Scientist: Which surface of the target does the binder cover? The target is a zinc-binding protein from Methanocalculus, possibly one domain of it, and the binder is an antibody Fv made of VH and VL.
Target: MSYTIITCSGISNTGKLTTRSAALLYQRCAGEIDCCIPATRECEVIDEVLRHTEELLILDGCTDCCALKKIHHLQRRPDHHIIATECGIVKNGMKEPTFSEIEELTAVIQKRIKRG
Starting VH and VL: VH: EVQLQQSGPELVKPGASVKVSCKASGYTFTSANLYWVKQNHGESLEWIAYIYPIADVAFYNQKFQGKATVTLDKSSSTAFMHLNSLTSEDSAVYYCARDDDDDDFWGQGTLVTVSA VL: QAVVTQESALTTSPGETVTLTCRSSTGAVANEYTVNWVQEKPDHLFSGLIGVDNNRFPGVPARFSGSLTGDKAVLTITGAQTEDEAIYFCALDDGNHLVFGGGTKLTVL

Computed backbone of the complex, before any changes:
């Protein structure tokens, strides 16, 4: 299966974490991850990506769920939804995410993708 | 222990509306997703809507767009489904179900009978 | 929208192995759908059996197993018991829509 990851990509540490973890996964998992795109992109761009999407993973930084709400507006149900703060990562202002946090979130995502 | 307790049977006239409730207990309401199912005469099942309580959003089967509306009350851990403009074809048993990665629990069902 | 097809009824005996099948009108099931299996017992008692990657849900007896074979999903009951008499639904989820099969009524005599 091939995945599109849509990220919250907000300015908080957990929002930045979604961007950084998706980018790392895209580099590591060629052939499994076809596309990573931030939810902040224009609806028309996201719609075009979704037309070619087999599996959709939504990656939100916190329970504000900006990415999920964007996809809900576009009427596409995700195959997976992951929230960084629900995985034990603490929201901490606009600080840069640590390597440990990036590795932790990417591990959660990889486990979810392998399960289907 | 996880439970989904649904409201009791409804007998209503054509053109009326009904509101079915589903009260969750035994888990954190926002930690799992919910969906609604219609069981028709002849025992076939149809998916109505899928709900993300954490974000308070719902995705609908297009067949039920305009017929069904789901809402949540996080403070009472209760989901509601409103069915409008009832006809005899809406007579069915309606279920709420919890969708969790590791488990799937169903409510006891709510009989709705639409009779002239 | 896909039509999901199951056997309408099957009869087995205690101790026998029985297989229930689930097919999509779109042809392929493996790699196209997430498959769930649900049991309905008398008085509208629904219980999940099998979920993602054919994982058995907690409390589901080991005699229930799921598999994907080419164009179909299969529920196998190895050593059926009288309490297994029920209606079994498969649900195919393509990410946008969840579609149930018509259900298989299993009789254990």
């Amino acid at each position: 299966m091939s995945y599109t990851i849509i990220t919250c990509s907000g300015i908080s540490n957990t929002g930045k974490l979604t961007t950084r973890s998706a980018a790392l996964l895209y580099q590591r998992c060629a052939g499994e991850i076809d596309c990573c795109i931030p939810a902040t992109r224009e609806c028309e761009v996201i719609d075009e990506v979704l037309r070619h999407t087999e599996e959709l993973l939504i990656l939100d930084g916190c329970t504000d769920c900006c990415a999920l709400k964007k996809i809900h507006h576009l009427q596409r149900r995700p195959d997976h939804h992951i929230i960084a703060t629900e995985c034990g990562i603490v929201k901490n202002g606009m600080k840069e995410p640590t390597f440990s946090e990036i590795e932790e979130l990417t591990a959660v995502i990889q486990k979810r993708i392998k399960r289907g | 222990e996880v439970q989904l307790q649904q409201s009791g049977p409804e007998l209503v006239k054509p053109g009326a509306s009904v509101k079915v409730s589903c009260k969750a207990s035994g888990y954190t309401f926002t930690s799992a997703n919910l969906y609604w199912v219609k069981q028709n005469h002849g025992e076939s099942l149809e998916w109505i809507a899928y709900i993300y309580p954490i974000a308070d959003v719902a995705f609908y089967n297009q067949k039920f767009q305009g017929k069904a509306t789901v809402t949540l009350d996080k403070s009472s851990s209760t989901a509601f489904m409103h069915l409008n403009s009832l006809t005899s074809e809406d007579s069915a048993v309606y279920y709420c179900a919890r969708d969790d990665d590791d488990d799937d629990f169903w409510g006891q069902g709510t009989l709705v009978t639409v009779s002239a | 929208q896909a039509v999901v097809t199951q056997e309408s009824a099957l009869t087995t005996s205690p101790g026998e192995t029985v297989t229930l099948t689930c097919r999509s009108s779109t042809g392929a099931v493996a790699n196209e759908y997430t498959v769930n299996w649900v049991q309905e017992k008398p008085d509208h008692l629904f219980s999940g059996l099998i979920g993602v990657d054919n994982n058995r849900f907690p409390g589901v007896p080991a005699r229930f197993s799921g598999s994907l074979t080419g164009d179909k999903a299969v529920l196998t009951i190895t050593g059926a018991q009288t309490e297994d008499e029920a209606i079994y639904f498969c649900a195919l989820d393509d990410g946008n829509h969840l579609v149930f099969g018509g259900g298989t009524k299993l009789t254990v005599l």

Colleague: It covers a mixed surface: part of a helix, a neighboring strand, and a loop rich in positive charge. Both the complexes and the binding outcomes we discuss are computed predictions, not measurements. Residues are numbered straight along each chain. In the starting model, VH reaches the target mostly through CDR-H2. I54 sits against target T63, I83 and E86, with A55 beside target C65. V57 and F59 lie over target L68 and H72, and F59 also reaches the loop at target R76, R77 and P78. VL meets that loop through CDR-L3, where D93 forms a salt bridge with target R77.

Scientist: Take VL N96R first. N96 is in CDR-L3 and makes only slight contact with target R76 and R77. What does arginine do there?

Colleague: The change is expected to help, so this candidate becomes the current lead. R96 now rests against target R76, although the two positive charges are close together. The likely reason is reach: a longer side chain covers more of the loop, which may outweigh the repulsion.

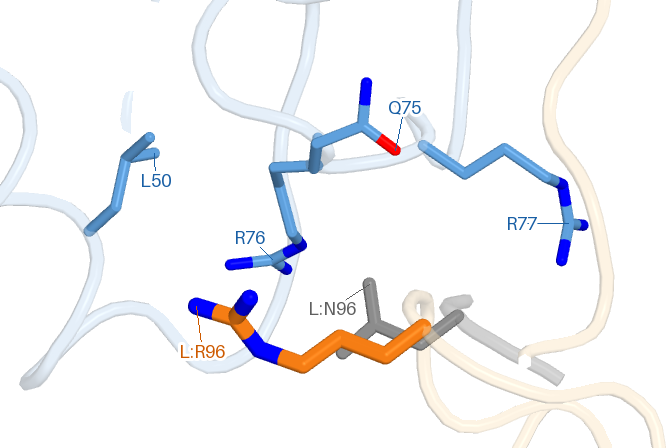
Close-up of VL N96R, with the old side chain in gray, the new one in orange and target residues L50, Q75, R76 and R77 in blue. Each close-up shows one of several predicted models, with close polar atoms joined by dashes; some don't hold up in repeat predictions, and the text doesn't count them.

Scientist: The next candidate carries two changes, VH A58I and VL L98I. A58, in CDR-H2, makes a backbone H-bond to target H72. L98, in CDR-L3, has no steady contact with the target. What happens?

Colleague: Together they are expected to help, and both are carried forward in the new lead. I58 keeps the backbone H-bond to target H72, while I98 now touches target R77. Elsewhere, VL R96 gains a side-chain H-bond to the backbone of target L74, and VH F59 loses its contact with target P78. Added greasy contact may contribute, but the pair was modeled together, so neither change can claim the gain.

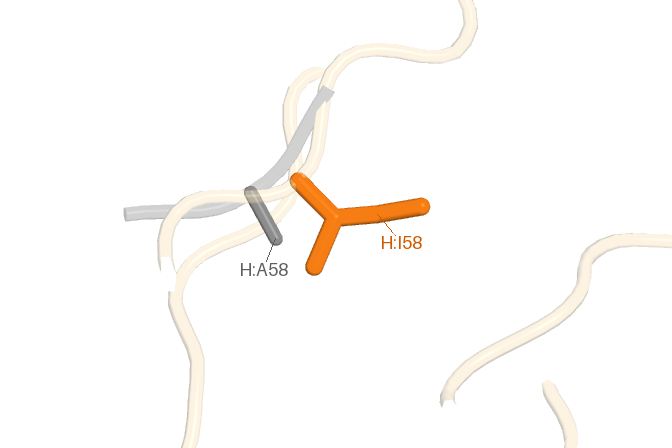
Close-up of VH A58I; no target residue is close enough to be drawn.

Scientist: Now VL R96T, on that lead. The R96 side chain H-bonds to the backbone of target L74 and Q75. Can threonine stand in?

Colleague: It is expected to hurt, so R96 stays. T96 only grazes target Q75, R76 and R77, and the H-bonds are gone. Threonine is probably too short to replace what arginine does here.

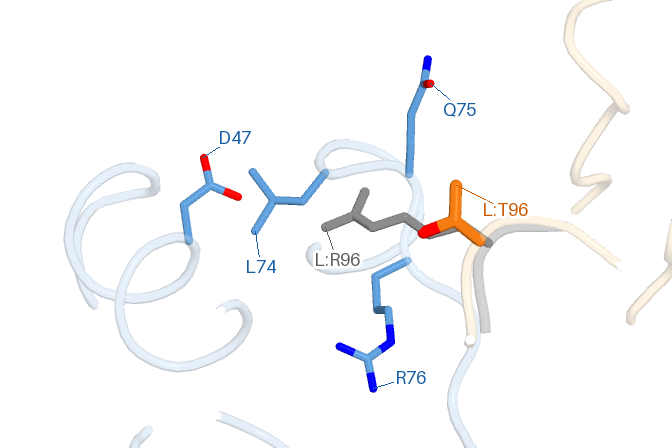
Close-up of VL R96T, with target residues D47, L74, Q75 and R76 drawn.

Scientist: What about VH I54E? I54 is in CDR-H2, against target T63, I83 and E86.

Colleague: This one is expected to hurt badly, and the current lead is unchanged. The model doesn't settle on a trustworthy placement, so there are no new contacts to read. The chemistry suggests a reason: glutamate puts a negative charge where a greasy side chain met target I83, and near the negative charge of target E86.

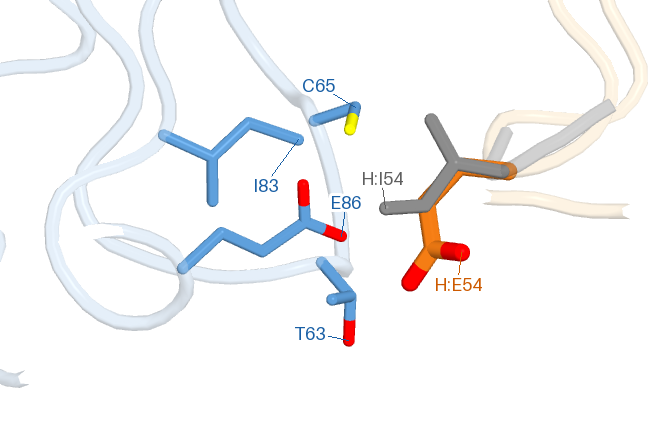
Close-up of VH I54E, with target residues T63, C65, I83 and E86 drawn.

Scientist: Back to VL 96, with R96Q. Glutamine is polar and longer than threonine, and the arginine it replaces H-bonds to the backbone of target L74 and Q75. Is that enough?

Colleague: No, it is expected to hurt, and the lead keeps R96. Q96 has only faint contact with target Q75, R76 and R77, without the H-bonds. Polarity alone doesn't seem to be sufficient; arginine's extra length probably matters.

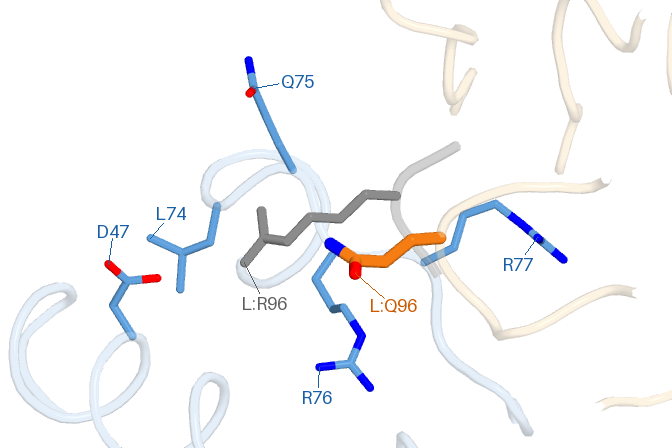
Close-up of VL R96Q, with target residues D47, L74, Q75, R76 and R77 drawn.

Scientist: Another paired candidate: VH V57I with VH I58T, both in CDR-H2. V57 lies against target L68 and H72, and I58 makes the backbone H-bond to target H72.

Colleague: Neither gain nor loss is expected, so the lead stays as it was, with V57 and I58. I57 covers target L68 and H72 and also reaches K69, while T58 keeps the backbone H-bond. That bond doesn't depend on the side chain, which may be why 58 tolerates the swap. Still, two small opposing effects could be hidden in the pair.

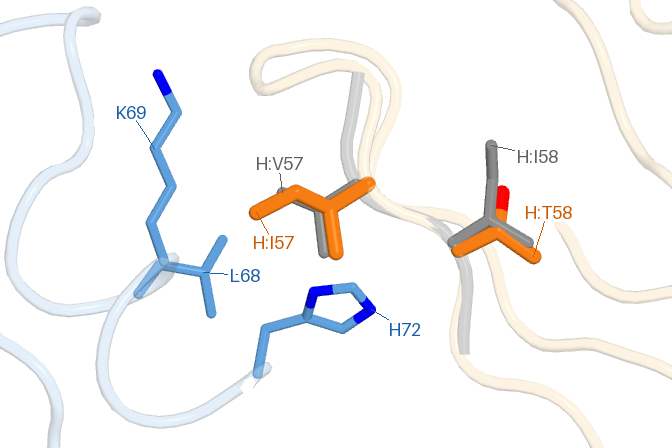
Close-up of VH V57I and I58T, with target residues L68, K69 and H72 drawn.

Scientist: Consider VH A55F. A55 is a small CDR-H2 residue sitting on target C65. Does a large aromatic ring find a home there?

Colleague: It is expected to hurt badly, and A55 remains in the lead. Again the modeled complex gives no reliable placement, so the contacts can't explain the loss. Size is the likely culprit: phenylalanine is far bulkier than alanine and may not fit in that space.

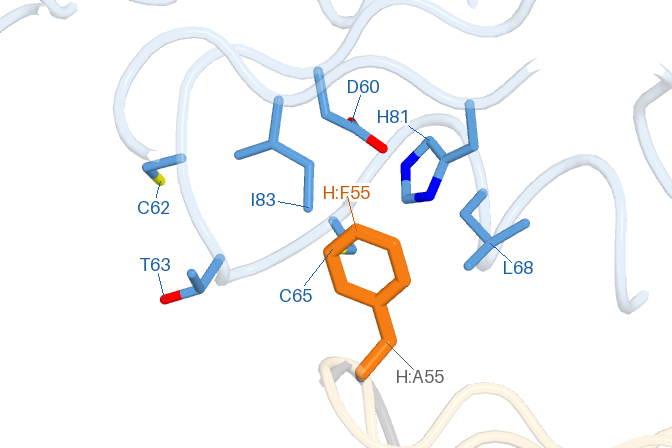
Close-up of VH A55F, with the variant laid onto the earlier design's pose and target residues D60, C62, T63, C65, L68, H81 and I83 drawn.

Scientist: Now VL I98P. I98 is in CDR-L3 and touches target R77.

Colleague: The change is expected to hurt, so I98 stays. P98 has no steady contact with the target, and VL R96 loses its H-bond to the backbone of target L74. There are gains too, as VH F59 touches target P78 and VH D101 touches target R112, but they don't seem to compensate. Proline is rigid and may disturb the loop that also carries R96.

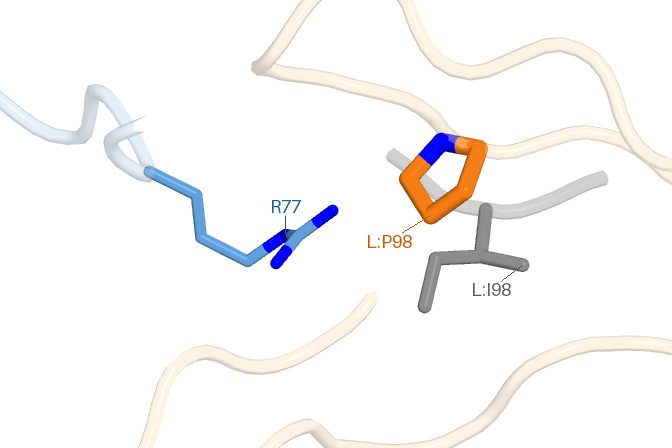
Close-up of VL I98P, with target residue R77 drawn.

Scientist: What of VL D93Y? D93, also in CDR-L3, forms the salt bridge with target R77. Tyrosine would give up the charge but bring a ring.

Colleague: That trade is expected to hurt, and the lead keeps D93. Y93 does make contacts: it lies against target R77 and D79 and its side chain H-bonds to the backbone of R77 and P78. VL G95 gains a backbone H-bond to target R76, and VH F59 meets target P78. Against that, the salt bridge disappears, along with R96's H-bond to target L74 and I98's contact with target R77. A negative charge probably suits positively charged R77 better than a ring does.

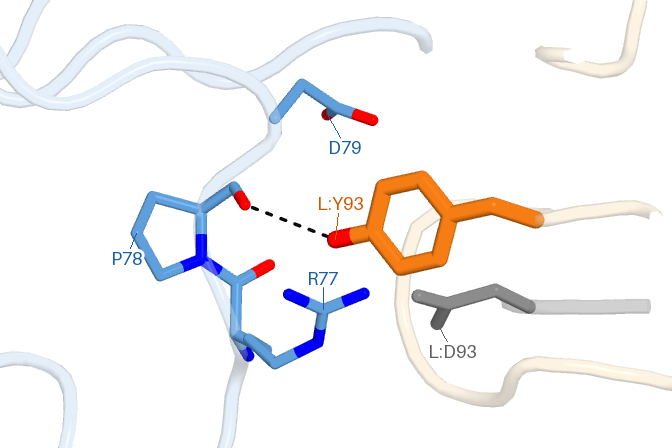
Close-up of VL D93Y, with target residues R77, P78 and D79 drawn.

Scientist: Next to it in the same loop, VL G95D. G95 has no side chain to offer, but its backbone H-bonds with the backbone of target R77. Aspartate could meet the arginines.

Colleague: It does meet one, yet it is expected to hurt, so G95 is kept. D95 forms a salt bridge with target R76 and preserves the backbone H-bond with R77. However, it also brings its negative charge close to that of target D79, and R96 loses its H-bond to target L74. Repulsion from D79 may offset the new salt bridge.

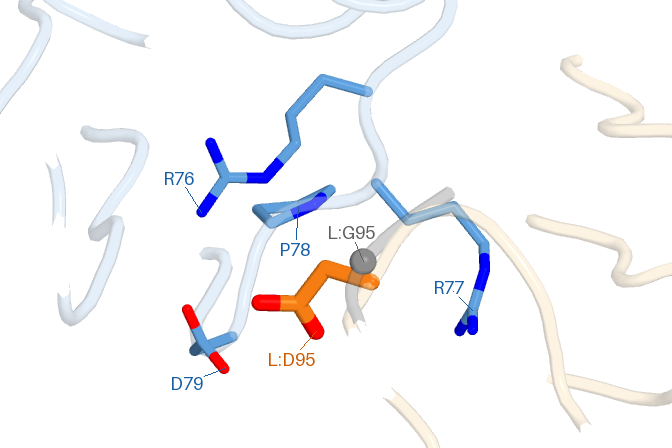
Close-up of VL G95D, with target residues R76, R77, P78 and D79 drawn.

Scientist: And VL R96N? This puts the starting asparagine back, now alongside I58 and I98. R96 is still H-bonding to the backbone of target L74 and Q75.

Colleague: It is expected to hurt, and R96 stays in the lead. N96 forms an H-bond to target R76, and VH F59 regains target P78. In exchange, the bonds to target L74 and Q75 go, and I98 loses target R77. G95 still H-bonds to R77 through its backbone, though in an altered arrangement. As with threonine and glutamine, the shorter side chain probably can't match arginine's reach.

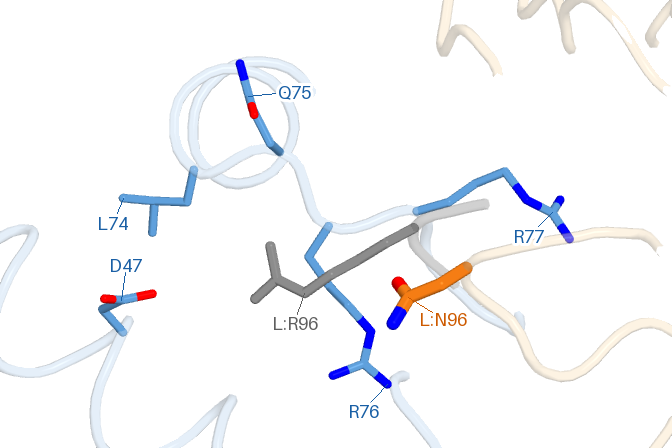
Close-up of VL R96N, with target residues D47, L74, Q75, R76 and R77 drawn.

Scientist: Over in CDR-H3, there is VH D103S. D103 has no steady contact with the target.

Colleague: No real difference is expected, and the lead keeps D103. S103 makes no steady contact either. With nothing touching the target before or after, a flat result is unsurprising.

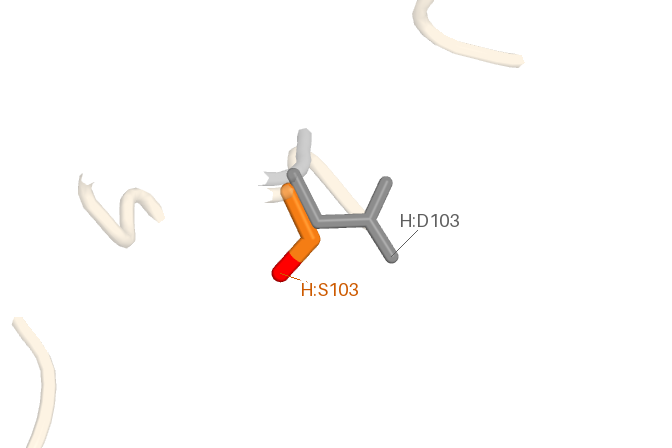
Close-up of VH D103S; no target residue is close enough to be drawn.

Scientist: Its neighbor looks more engaged. This candidate combines VH D102A with VL E32S. D102, in CDR-H3, forms a salt bridge with target R115; E32, in CDR-L1, has no steady contact.

Colleague: Even so, the pair is expected to leave binding about level, and neither change is adopted. A102 and S32 both lack steady contacts, so the salt bridge is lost without a visible penalty. It may contribute little, but E32S could be masking a cost.

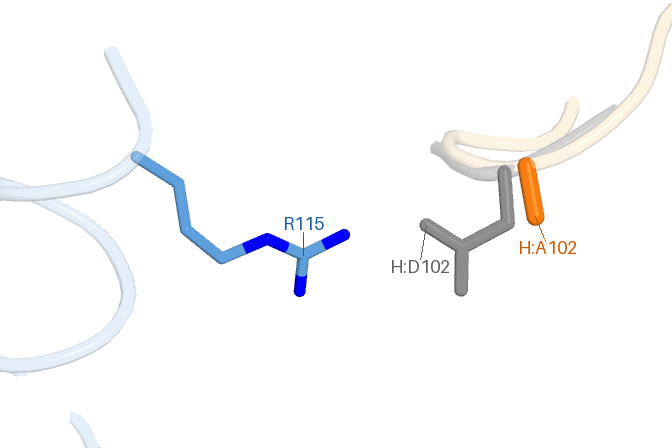
Close-up of VH D102A, with target residue R115 drawn.

Scientist: Return to VL 95, with G95K. The glycine still offers only its backbone H-bond with target R77, and lysine would bring a positive charge toward a positively charged loop.

Colleague: This change is expected to help a great deal, and the candidate becomes the new lead. K95 lies against target R76, R77 and D79 and keeps the backbone H-bond with R77. Its charge is close to that of R77, which should cost something. The likely compensation is a long side chain with a positive charge near negative D79, the reverse of what aspartate brought.

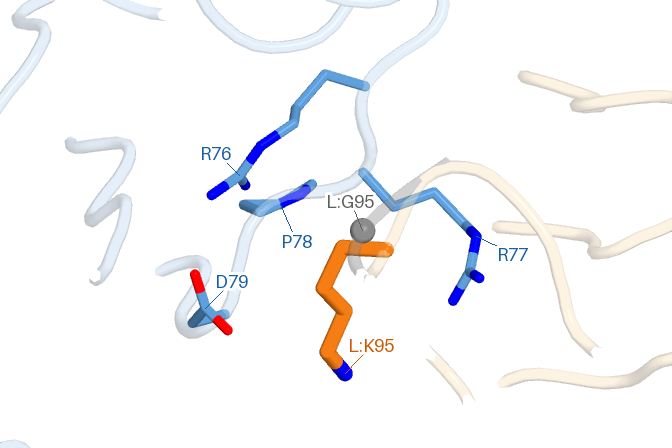
Close-up of VL G95K, with target residues R76, R77, P78 and D79 drawn.

Scientist: Which design finishes as the overall best?

Colleague: That one. It carries VH A58I with VL G95K, N96R and L98I, and is predicted to bind far better than the start.
Final VH and VL: VH: EVQLQQSGPELVKPGASVKVSCKASGYTFTSANLYWVKQNHGESLEWIAYIYPIADVIFYNQKFQGKATVTLDKSSSTAFMHLNSLTSEDSAVYYCARDDDDDDFWGQGTLVTVSA VL: QAVVTQESALTTSPGETVTLTCRSSTGAVANEYTVNWVQEKPDHLFSGLIGVDNNRFPGVPARFSGSLTGDKAVLTITGAQTEDEAIYFCALDDKRHIVFGGGTKLTVL

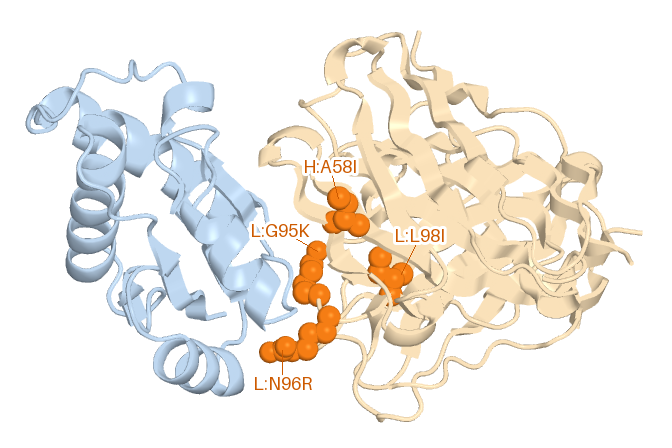
The whole final complex, with the target in pale blue, the binder in pale orange, and the side chains that differ from the start shown as orange spheres.

Scientist: So what does this target want from a binder?

Colleague: The predictions favor two cooperating patches. In VH, CDR-H2 supplies the greasy one. Position 54 wants an uncharged, greasy side chain such as isoleucine against target T63, I83 and E86; glutamate is the one to avoid. Position 55 wants something small beside target C65, not a bulky ring. Position 57 accepts valine, and perhaps isoleucine, over target L68 and H72. At 58 the backbone H-bond to target H72 persists with alanine, isoleucine or threonine, so the side chain's own value remains unclear.

In VL, CDR-L3 handles the charged loop. Position 93 favors aspartate, paired with target R77. Position 95 favors a long, positive lysine near target D79, and disfavors aspartate. Position 96 favors arginine over asparagine, threonine and glutamine. Position 98 favors isoleucine over proline, though its advantage over leucine was never separated from the change at VH 58.

Scientist: And the broader lesson?

Colleague: Don't judge a charge by its nearest neighbor alone. Arginine at 96 and lysine at 95 both sit near positive target residues and are still predicted to help, while aspartate at 95 gains a salt bridge and is predicted to hurt. Count the whole neighborhood, and ask what else in the loop shifts. Spend less effort on CDR-H3: D103S looks neutral, and so does losing D102's salt bridge, with the caveat that E32S came along with it.